The target was a putative GNAT family acetyltransferase from Aurantimonadaceae.

Target sequence: MTTTVTSLELRQPPERVASPPASDTELSFREIRDIALDAYRTLYRSVGDPHHWTSRILPDDRLDREIHDEATRIFVLLADDIVAGWFELEMRRSLKSARIVHLGIMPAFRGRGLADHLVSKAIVTGFSEGAERLTIETNTLDHPAALPLYRKHGFTPYATRMVQTPAIESVEALAKAHHTPAPTSMVAGDTPR

Starting minibinder sequence: QSKEQYKMVLELQLFVAEYQQALSPDEFEKAVKKFIEKNKGKVSEKQKKFLLKLAEEKKRRAQ

Here is the predicted structure of the unmutated complex.
Amino acid sequence: MTTTVTSLELRQPPERVASPPASDTELSFREIRDIALDAYRTLYRSVGDPHHWTSRILPDDRLDREIHDEATRIFVLLADDIVAGWFELEMRRSLKSARIVHLGIMPAFRGRGLADHLVSKAIVTGFSEGAERLTIETNTLDHPAALPLYRKHGFTPYATRMVQTPAIESVEALAKAHHTPAPTSMVAGDTPR
Amino acid sequence: QSKEQYKMVLELQLFVAEYQQALSPDEFEKAVKKFIEKNKGKVSEKQKKFLLKLAEEKKRRAQ
């Protein structure tokens, strides 16, 4: 199928960082180093399956190399020790840049206003790790609130392109035959409140 | 941070991702109770409450 990919960038931290909504739920934020492949696959599919995410549908040896690469950083937002959302950064240190590769709210935690907080955490983390520019890509298969959410946080579009997005079944078949990753990075988020 | 601190967090998430959509409401409730019993002493009260709430909500939506 044909989709439109929008590339966005943020060159300065915003003046304000979104706080989580008032709640009796205890929130914490953690980086997961050396995440197990099955754990990563469940985070990835729980957020990305409704939106046709395919870039990490890979054989084990390839997935292991990509998610445990030094440039790949994986973070979770916990609500009462339950994963409420997560994001993945790719640090491009030679460019002083970071890409938000994946970001999303877990299904059970949608509709609580957590997406703004999660995006704020991804932005703060990227700049605190030395980036001078953050990038993100979103496509027409992502949650319709994704593009407005990133624009709300100061991301501005700088490019668009059309791509052919393969069916999940085709990508899974190629993964058994040493797949080449899909070119589109996708993000899912919650509707802001 | 220790991998042990995250083990139940990630196992709980894996359980939900595997079974919530795949099982009927009654089967999911039964699986939730079995998971809680199997992991007695490792699952916090808030995690237990979350799982039971998911099962209850799935049953309500099926009505």
């Amino acid at each position: 199928m044909t989709t439109t990919v929008t590339s966005l960038e943020l060159r300065q931290p915003p003046e304000r960082v979104a706080s989580p909504p008032a709640s009796d739920t205890e929130l914490s934020f953690r980086e997961i180093r050396d995440i197990a492949l099955d754990a990563y696959r469940t985070l990835y599919r729980s957020v990305g399956d409704p939106h046709h995410w395919t870039s990490r549908i890979l054989p084990d040896d390839r997935l292991d190399r990509e998610i445990h690469d030094e440039a790949t950083r994986i973070f979770v937002l916990l609500a009462d020790d339950i994963v409420a959302g997560w994001f993945e950064l790719e640090m491009r240190r030679s460019l002083k840049s970071a890409r938000i590769v994946h970001l999303g709210i877990m299904p059970a935690f949608r509709g609580r206003g957590l997406a703004d907080h999660l995006v704020s955490k991804a932005i703060v983390t990227g700049f605190s790790e030395g980036a001078e520019r953050l990038t993100i890509e979103t496509n027409t298969l992502d949650h319709p609130a994704a593009l407005p959410l990133y624009r709300k946080h100061g991301f501005t579009p700088y490019a668009t392109r059309m791509v052919q997005t393969p069916a999940i079944e085709s990508v899974e078949a190629l993964a058994k035959a040493h797949h080449t990753p899909a070119p589109t990075s996708m993000v899912a988020g919650d509707t802001p409140r | 941070q220790s991998k042990e601190q995250y083990k139940m967090v990630l196992e709980l998430q894996l359980f939900v991702a595997e079974y919530q959509q795949a099982l009927s409401p009654d089967e999911f409730e039964k699986a939730v109770k079995k998971f809680i019993e199997k992991n007695k002493g490792k699952v916090s009260e808030k995690q237990k409450k979350f799982l039971l709430k998911l099962a209850e909500e799935k049953k309500r939506r099926a009505q």

Every structure and binding outcome here was predicted by modelling, not measured.

The first mutant carried S2N, at a binder loop serine with no steady contact with the target. When its binding was examined, the prediction was parity with the parent sequence, meaning the best design so far. The asparagine found no lasting partner either, which probably explained the tie, and the edit was not kept.

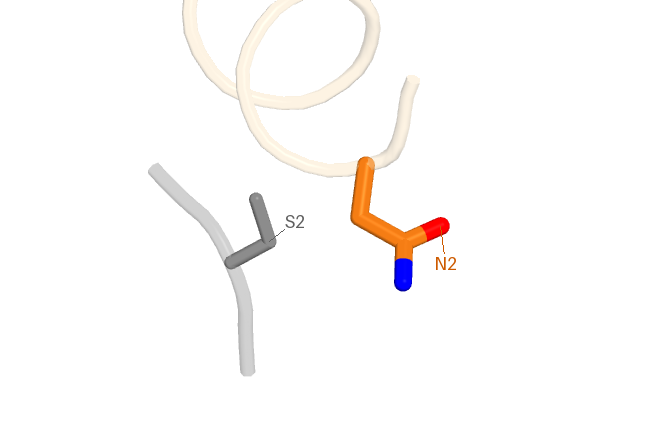
S2N, with the old binder laid onto the new pose, the old side chain gray and the new one orange; target residues, blue in other close-ups, are too distant to be drawn. These views use one predicted model apiece and draw its polar contacts as dashes; the text goes by what most predictions agree on, which may be fewer bonds.

Y6S shortened a tyrosine in the binder's first helix that lay against target R30. Carrying Y6S, the binder was predicted to bind like the parent sequence. The serine formed a hydrogen bond to the same arginine, so a polar contact may have made up for the lost ring. Tyrosine stayed.

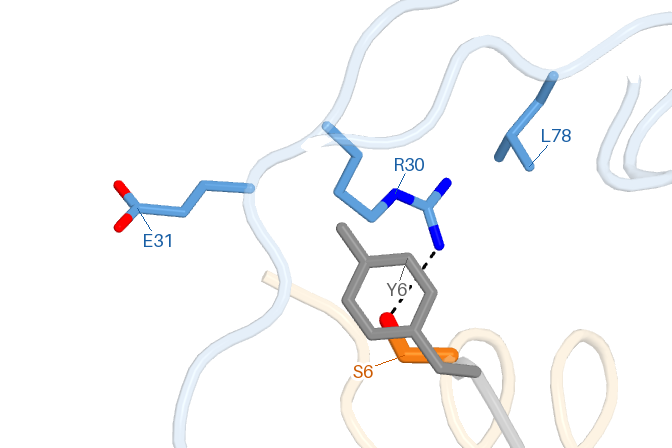
Y6S beside target R30, E31 and L78.

Q47M replaced a glutamine in the binder's third helix that hydrogen-bonded to the backbone of target D81. Per the model, binding moved downward relative to the parent sequence. The mutant could not be placed reliably on the target and was dropped. A methionine side chain cannot hydrogen-bond as an amide does, which made loss of that bond a plausible cause.

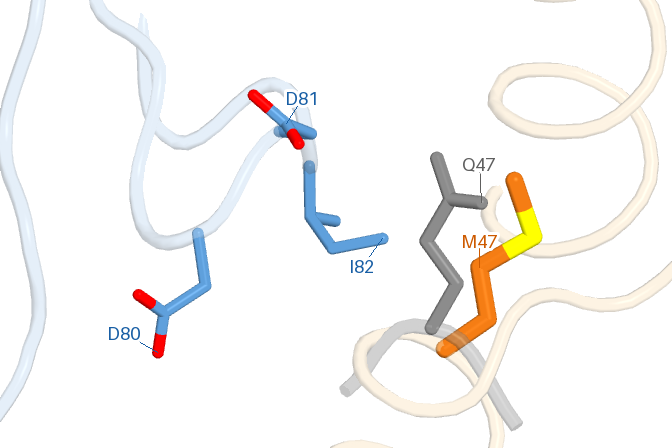
Q47M beside target D80, D81 and I82.

Q5K/F50N changed a first-helix glutamine with no stable target partner and a third-helix phenylalanine that rested on target I82, A108 and F109. Against the parent sequence, the pair was predicted to lose on binding, and it was set aside. No dependable pose emerged. A small polar asparagine may have suited that nonpolar patch poorly, though its effect could not be separated from that of Q5K.

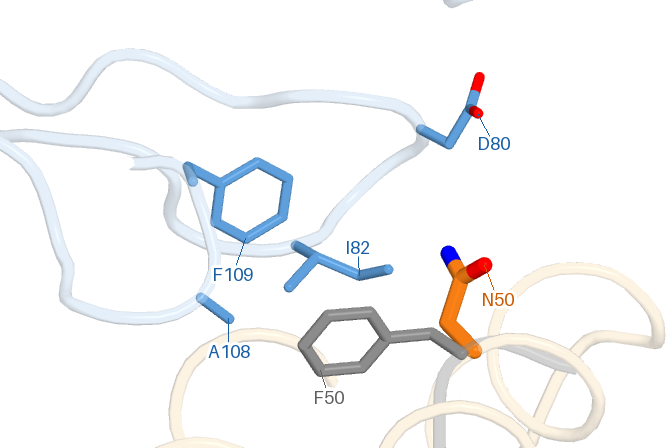
F50N, with the mutant laid onto the earlier design's pose, near target D80, I82, A108 and F109.

Q47Y/F50L altered both the glutamine bonded to the backbone of target D81 and the phenylalanine on target I82, A108 and F109. In the model, this mutant looked like a worse binder than the parent sequence and was not kept. Its placement was uncertain. Losing the glutamine could have been enough, as with Q47M, so the result said little about leucine at binder position 50.

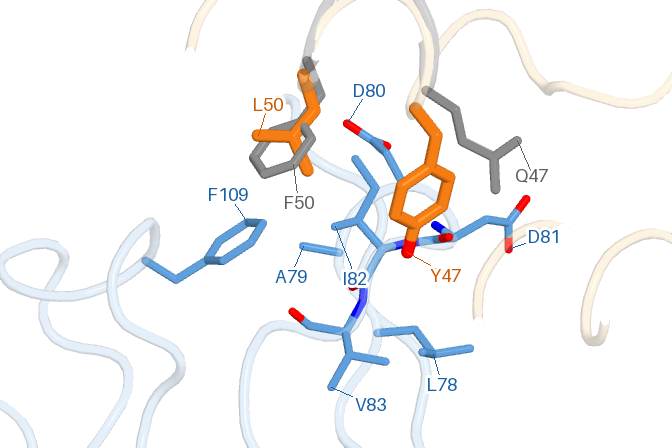
Q47Y/F50L, laid onto the earlier design's pose, near target residues L78 through V83 and F109.

L12V shortened a first-helix leucine that only grazed target I82. Examined for binding, the mutant was computed to be level with the parent sequence. Valine made the same glancing contact, while binder Q47 gained packing against target I82. The position seemed too peripheral for this small change to matter, and leucine stayed.

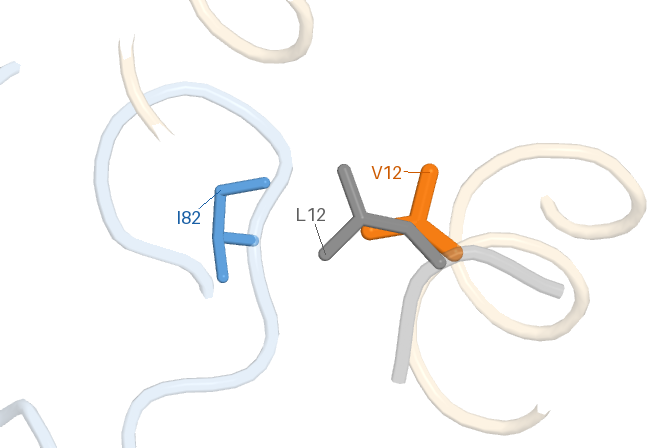
L12V beside target I82.

Q1D/F50V changed the binder's first residue, which had no steady target contact, and the phenylalanine covering target I82, A108 and F109. Carrying both edits, the binder was expected to bind worse than the parent sequence. It had no trustworthy pose and was discarded. Valine is nonpolar but short and poorly suited to helices, so it may have failed to cover the patch, although Q1D could also have contributed.

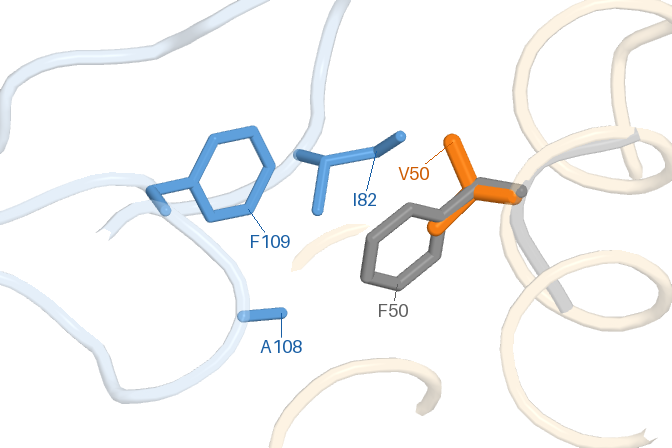
F50V, with the mutant laid onto the earlier design's pose, near target I82, A108 and F109.

Q13M replaced a first-helix glutamine that touched target V83. Per the model, binding moved sharply upward, and this mutant became the parent sequence. The methionine kept target V83 and also reached A39, T42, L43 and M106, while binder L10 lost its contact with target A39. These target residues formed a largely nonpolar pocket between a helix, a strand and a loop. A flexible hydrophobic side chain probably filled it without the cost of burying a polar amide.

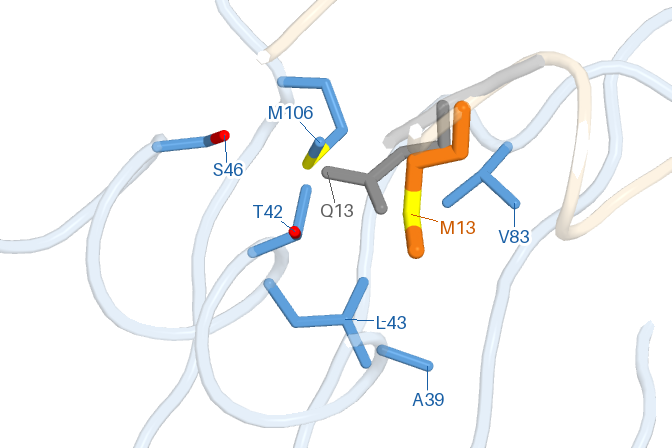
Q13M among target A39, T42, L43, S46, V83 and M106.

V9L/Q47E changed a first-helix valine lying against target D81 and the glutamine that bonded to that residue's backbone and now also touched target I82. Against the parent sequence, the pair was predicted to lose heavily on binding, and it was dropped. The model gave no reliable arrangement. Glutamate would have removed a hydrogen-bond donor and put negative charge near target D80 and D81, a likely penalty, but the larger leucine may have shared the blame.

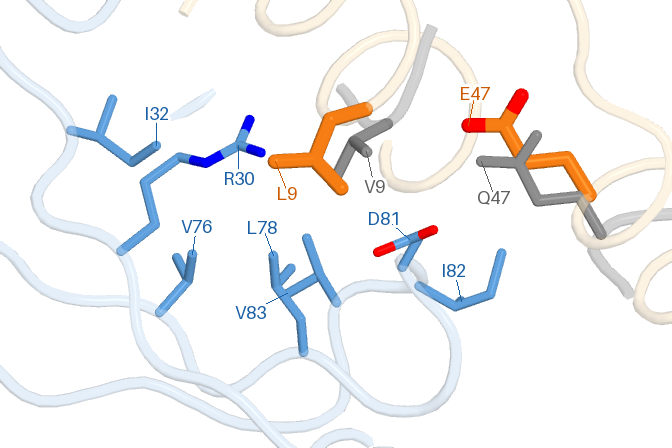
V9L/Q47E with target residues including R30, I32, D81, I82 and V83.

Q47M was then tried with binder M13 present, again replacing the glutamine that held the backbone of target D81 and touched target I82. The modelled mutant looked like a worse binder than the parent sequence. Methionine rested against target D81, but the hydrogen bond and the contact with target I82 were gone. This suggested that simple packing could not replace what the amide supplied, and glutamine stayed.

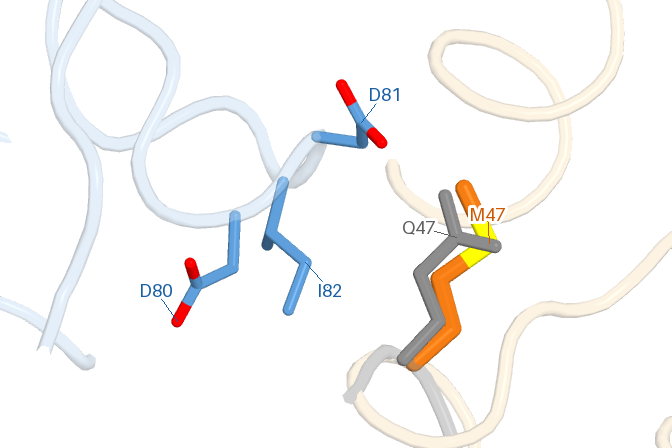
Q47M in the M13-containing binder, beside target D80, D81 and I82.

L14M exchanged a first-helix leucine that sat against target D38 and T42. When binding was examined, the prediction was a gain over the parent sequence, and the edit was carried forward. Methionine kept both contacts and added target A39, which binder L10 also touched again. The longer, unbranched side chain probably fitted more closely along the target helix.

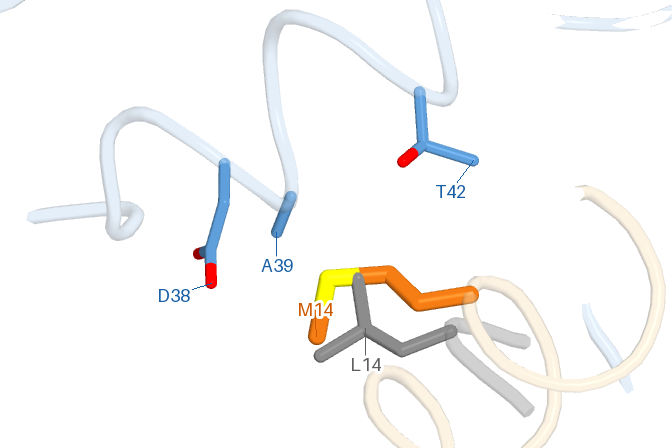
L14M against target D38, A39 and T42.

Y6E/L12I changed the tyrosine now lying on target R30 and I32 and the leucine that skimmed target I82. Carrying these edits, the binder was predicted to bind better than the parent sequence, and both were kept. Glutamate preserved the packing and formed a salt bridge with target R30, while isoleucine still only brushed target I82. Elsewhere, binder S2 hydrogen-bonded to target R30, binder K46 paired with target E26, and binder Q47 packed against target D81, although binder F50 lost target A108. Charge pairing was a plausible reason for the gain, but neither edit was tested alone.

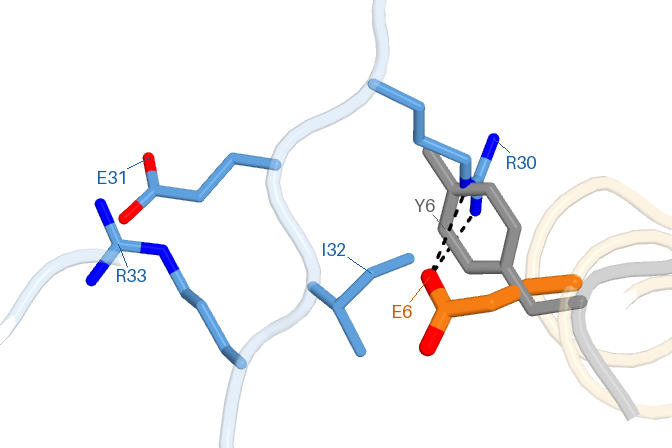
Y6E beside target R30, E31, I32 and R33.

Q1M/F50L replaced the binder's first residue, still without a stable partner, and the phenylalanine now touching target I82 and F109. Per the model, binding moved upward, and the mutant became the parent sequence. Methionine lay against target R30, and leucine kept the ring's contacts while adding target T25, A79 and D80. Binder Q20 and Q21 reached target A108 and P107, respectively, and the salt bridge from binder K46 to target D80 shifted to D81. Binder S2 lost its bond to target R30, and binder V9 left target D81.

Leucine may have fitted the patch better than the rigid ring, though the credit could not be divided between the edits. The earlier loss with Q47Y/F50L may therefore have reflected Q47Y or the different surrounding sequence.

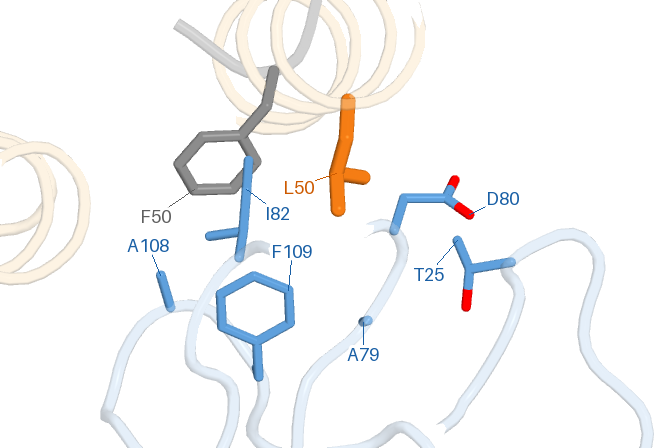
F50L among target T25, A79, D80, I82, A108 and F109.

M14E put a charge in place of the first-helix methionine touching target D38, A39 and T42. Against the parent sequence, the prediction was a likely tie on binding. Glutamate still touched target T42 and hydrogen-bonded to the backbone of target A39, perhaps offsetting the reduced packing. Methionine was retained.

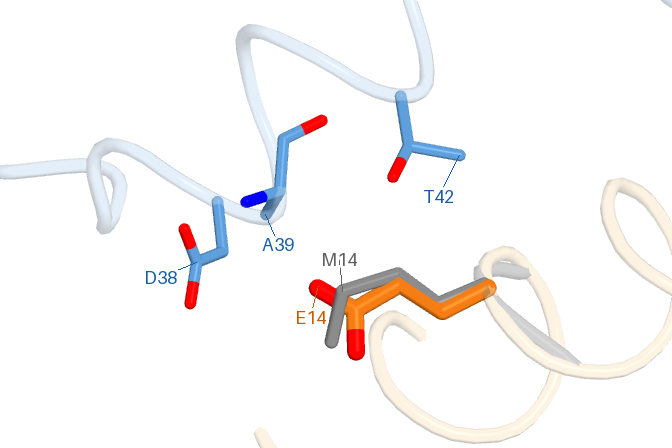
M14E against target D38, A39 and T42.

A17V/E57D enlarged a first-helix alanine in faint contact with target T42, S46 and M106, and shortened a third-helix glutamate paired with target R112. In the model, the mutant looked like neither a better nor a worse binder than the parent sequence. Valine settled against target T42 and S46 and aspartate kept the salt bridge, but binder K53 lost its pairing with target D24. Small gains and losses may have cancelled, and neither edit was kept.

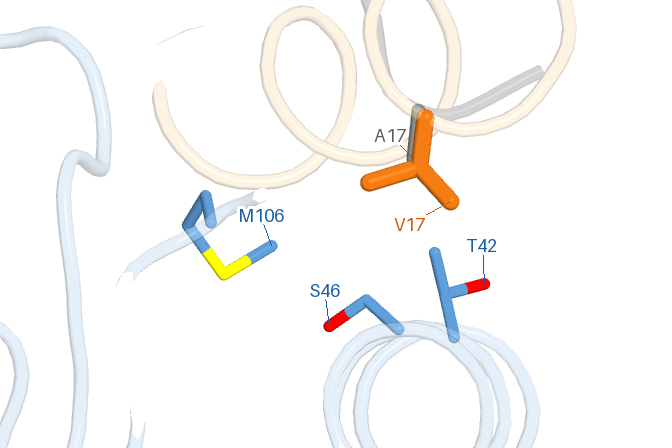
A17V beside target T42, S46 and M106.

K53R replaced the third-helix lysine that formed a salt bridge with target D24. Examined for binding, this mutant was predicted to match the parent sequence. Arginine made the same bridge, suggesting that either positive side chain served, and lysine stayed.

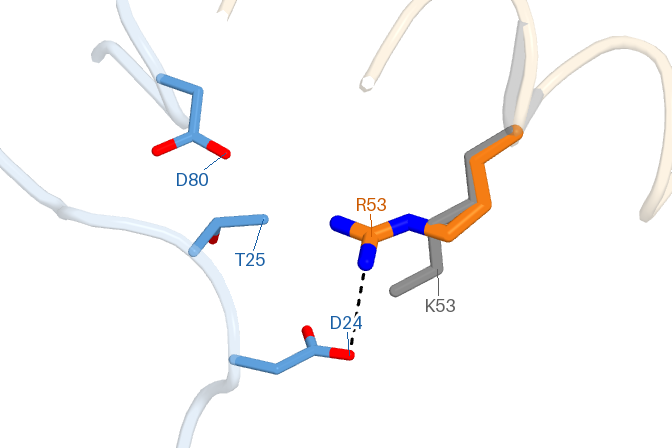
K53R near target D24, T25 and D80.

The best design overall carried Q1M/Y6E/L12I/Q13M/L14M/F50L. It ranked far above the start in predicted binding, and its interface was modelled with confidence.

Final sequence: MSKEQEKMVLEIMMFVAEYQQALSPDEFEKAVKKFIEKNKGKVSEKQKKLLLKLAEEKKRRAQ

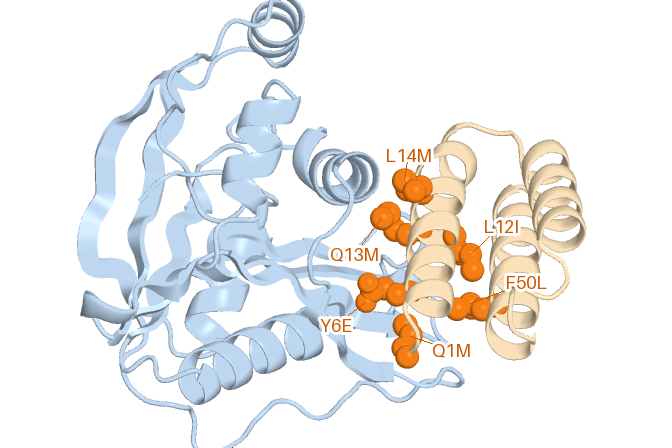
The whole final complex, with the target pale blue, the binder pale orange and the side chains that differ from the start as orange spheres.

The predictions favored a binder that covered the target's nonpolar surfaces from two helices while keeping a specific backbone hydrogen bond. On the binder's first helix, the strongest evidence was for methionine at position 13, reaching target A39, T42, L43, V83 and M106. At binder position 14, methionine outranked leucine, and glutamate did about as well as methionine. On the third helix, the predictions favored glutamine at position 47, bonded to the backbone of target D81, and a sizeable hydrophobic side chain at position 50, over target I82 and F109. Leucine filled that role in the best design, though it was never tested alone.

Around this core, the favored design matched charges: binder K46 with target E26 and D81, lysine or arginine at binder position 53 with target D24, and an acidic residue at binder position 57 with target R112. Binder M1, E6 and I12 each arrived in a paired edit, and E6 retained only its packing against target I32 in the final model, so their individual value remained uncertain. The predictions argued against replacing binder Q47, since every mutant that did so lost ground. With the caution due to paired edits, they also argued against a negative charge there and against a small or polar side chain at binder position 50.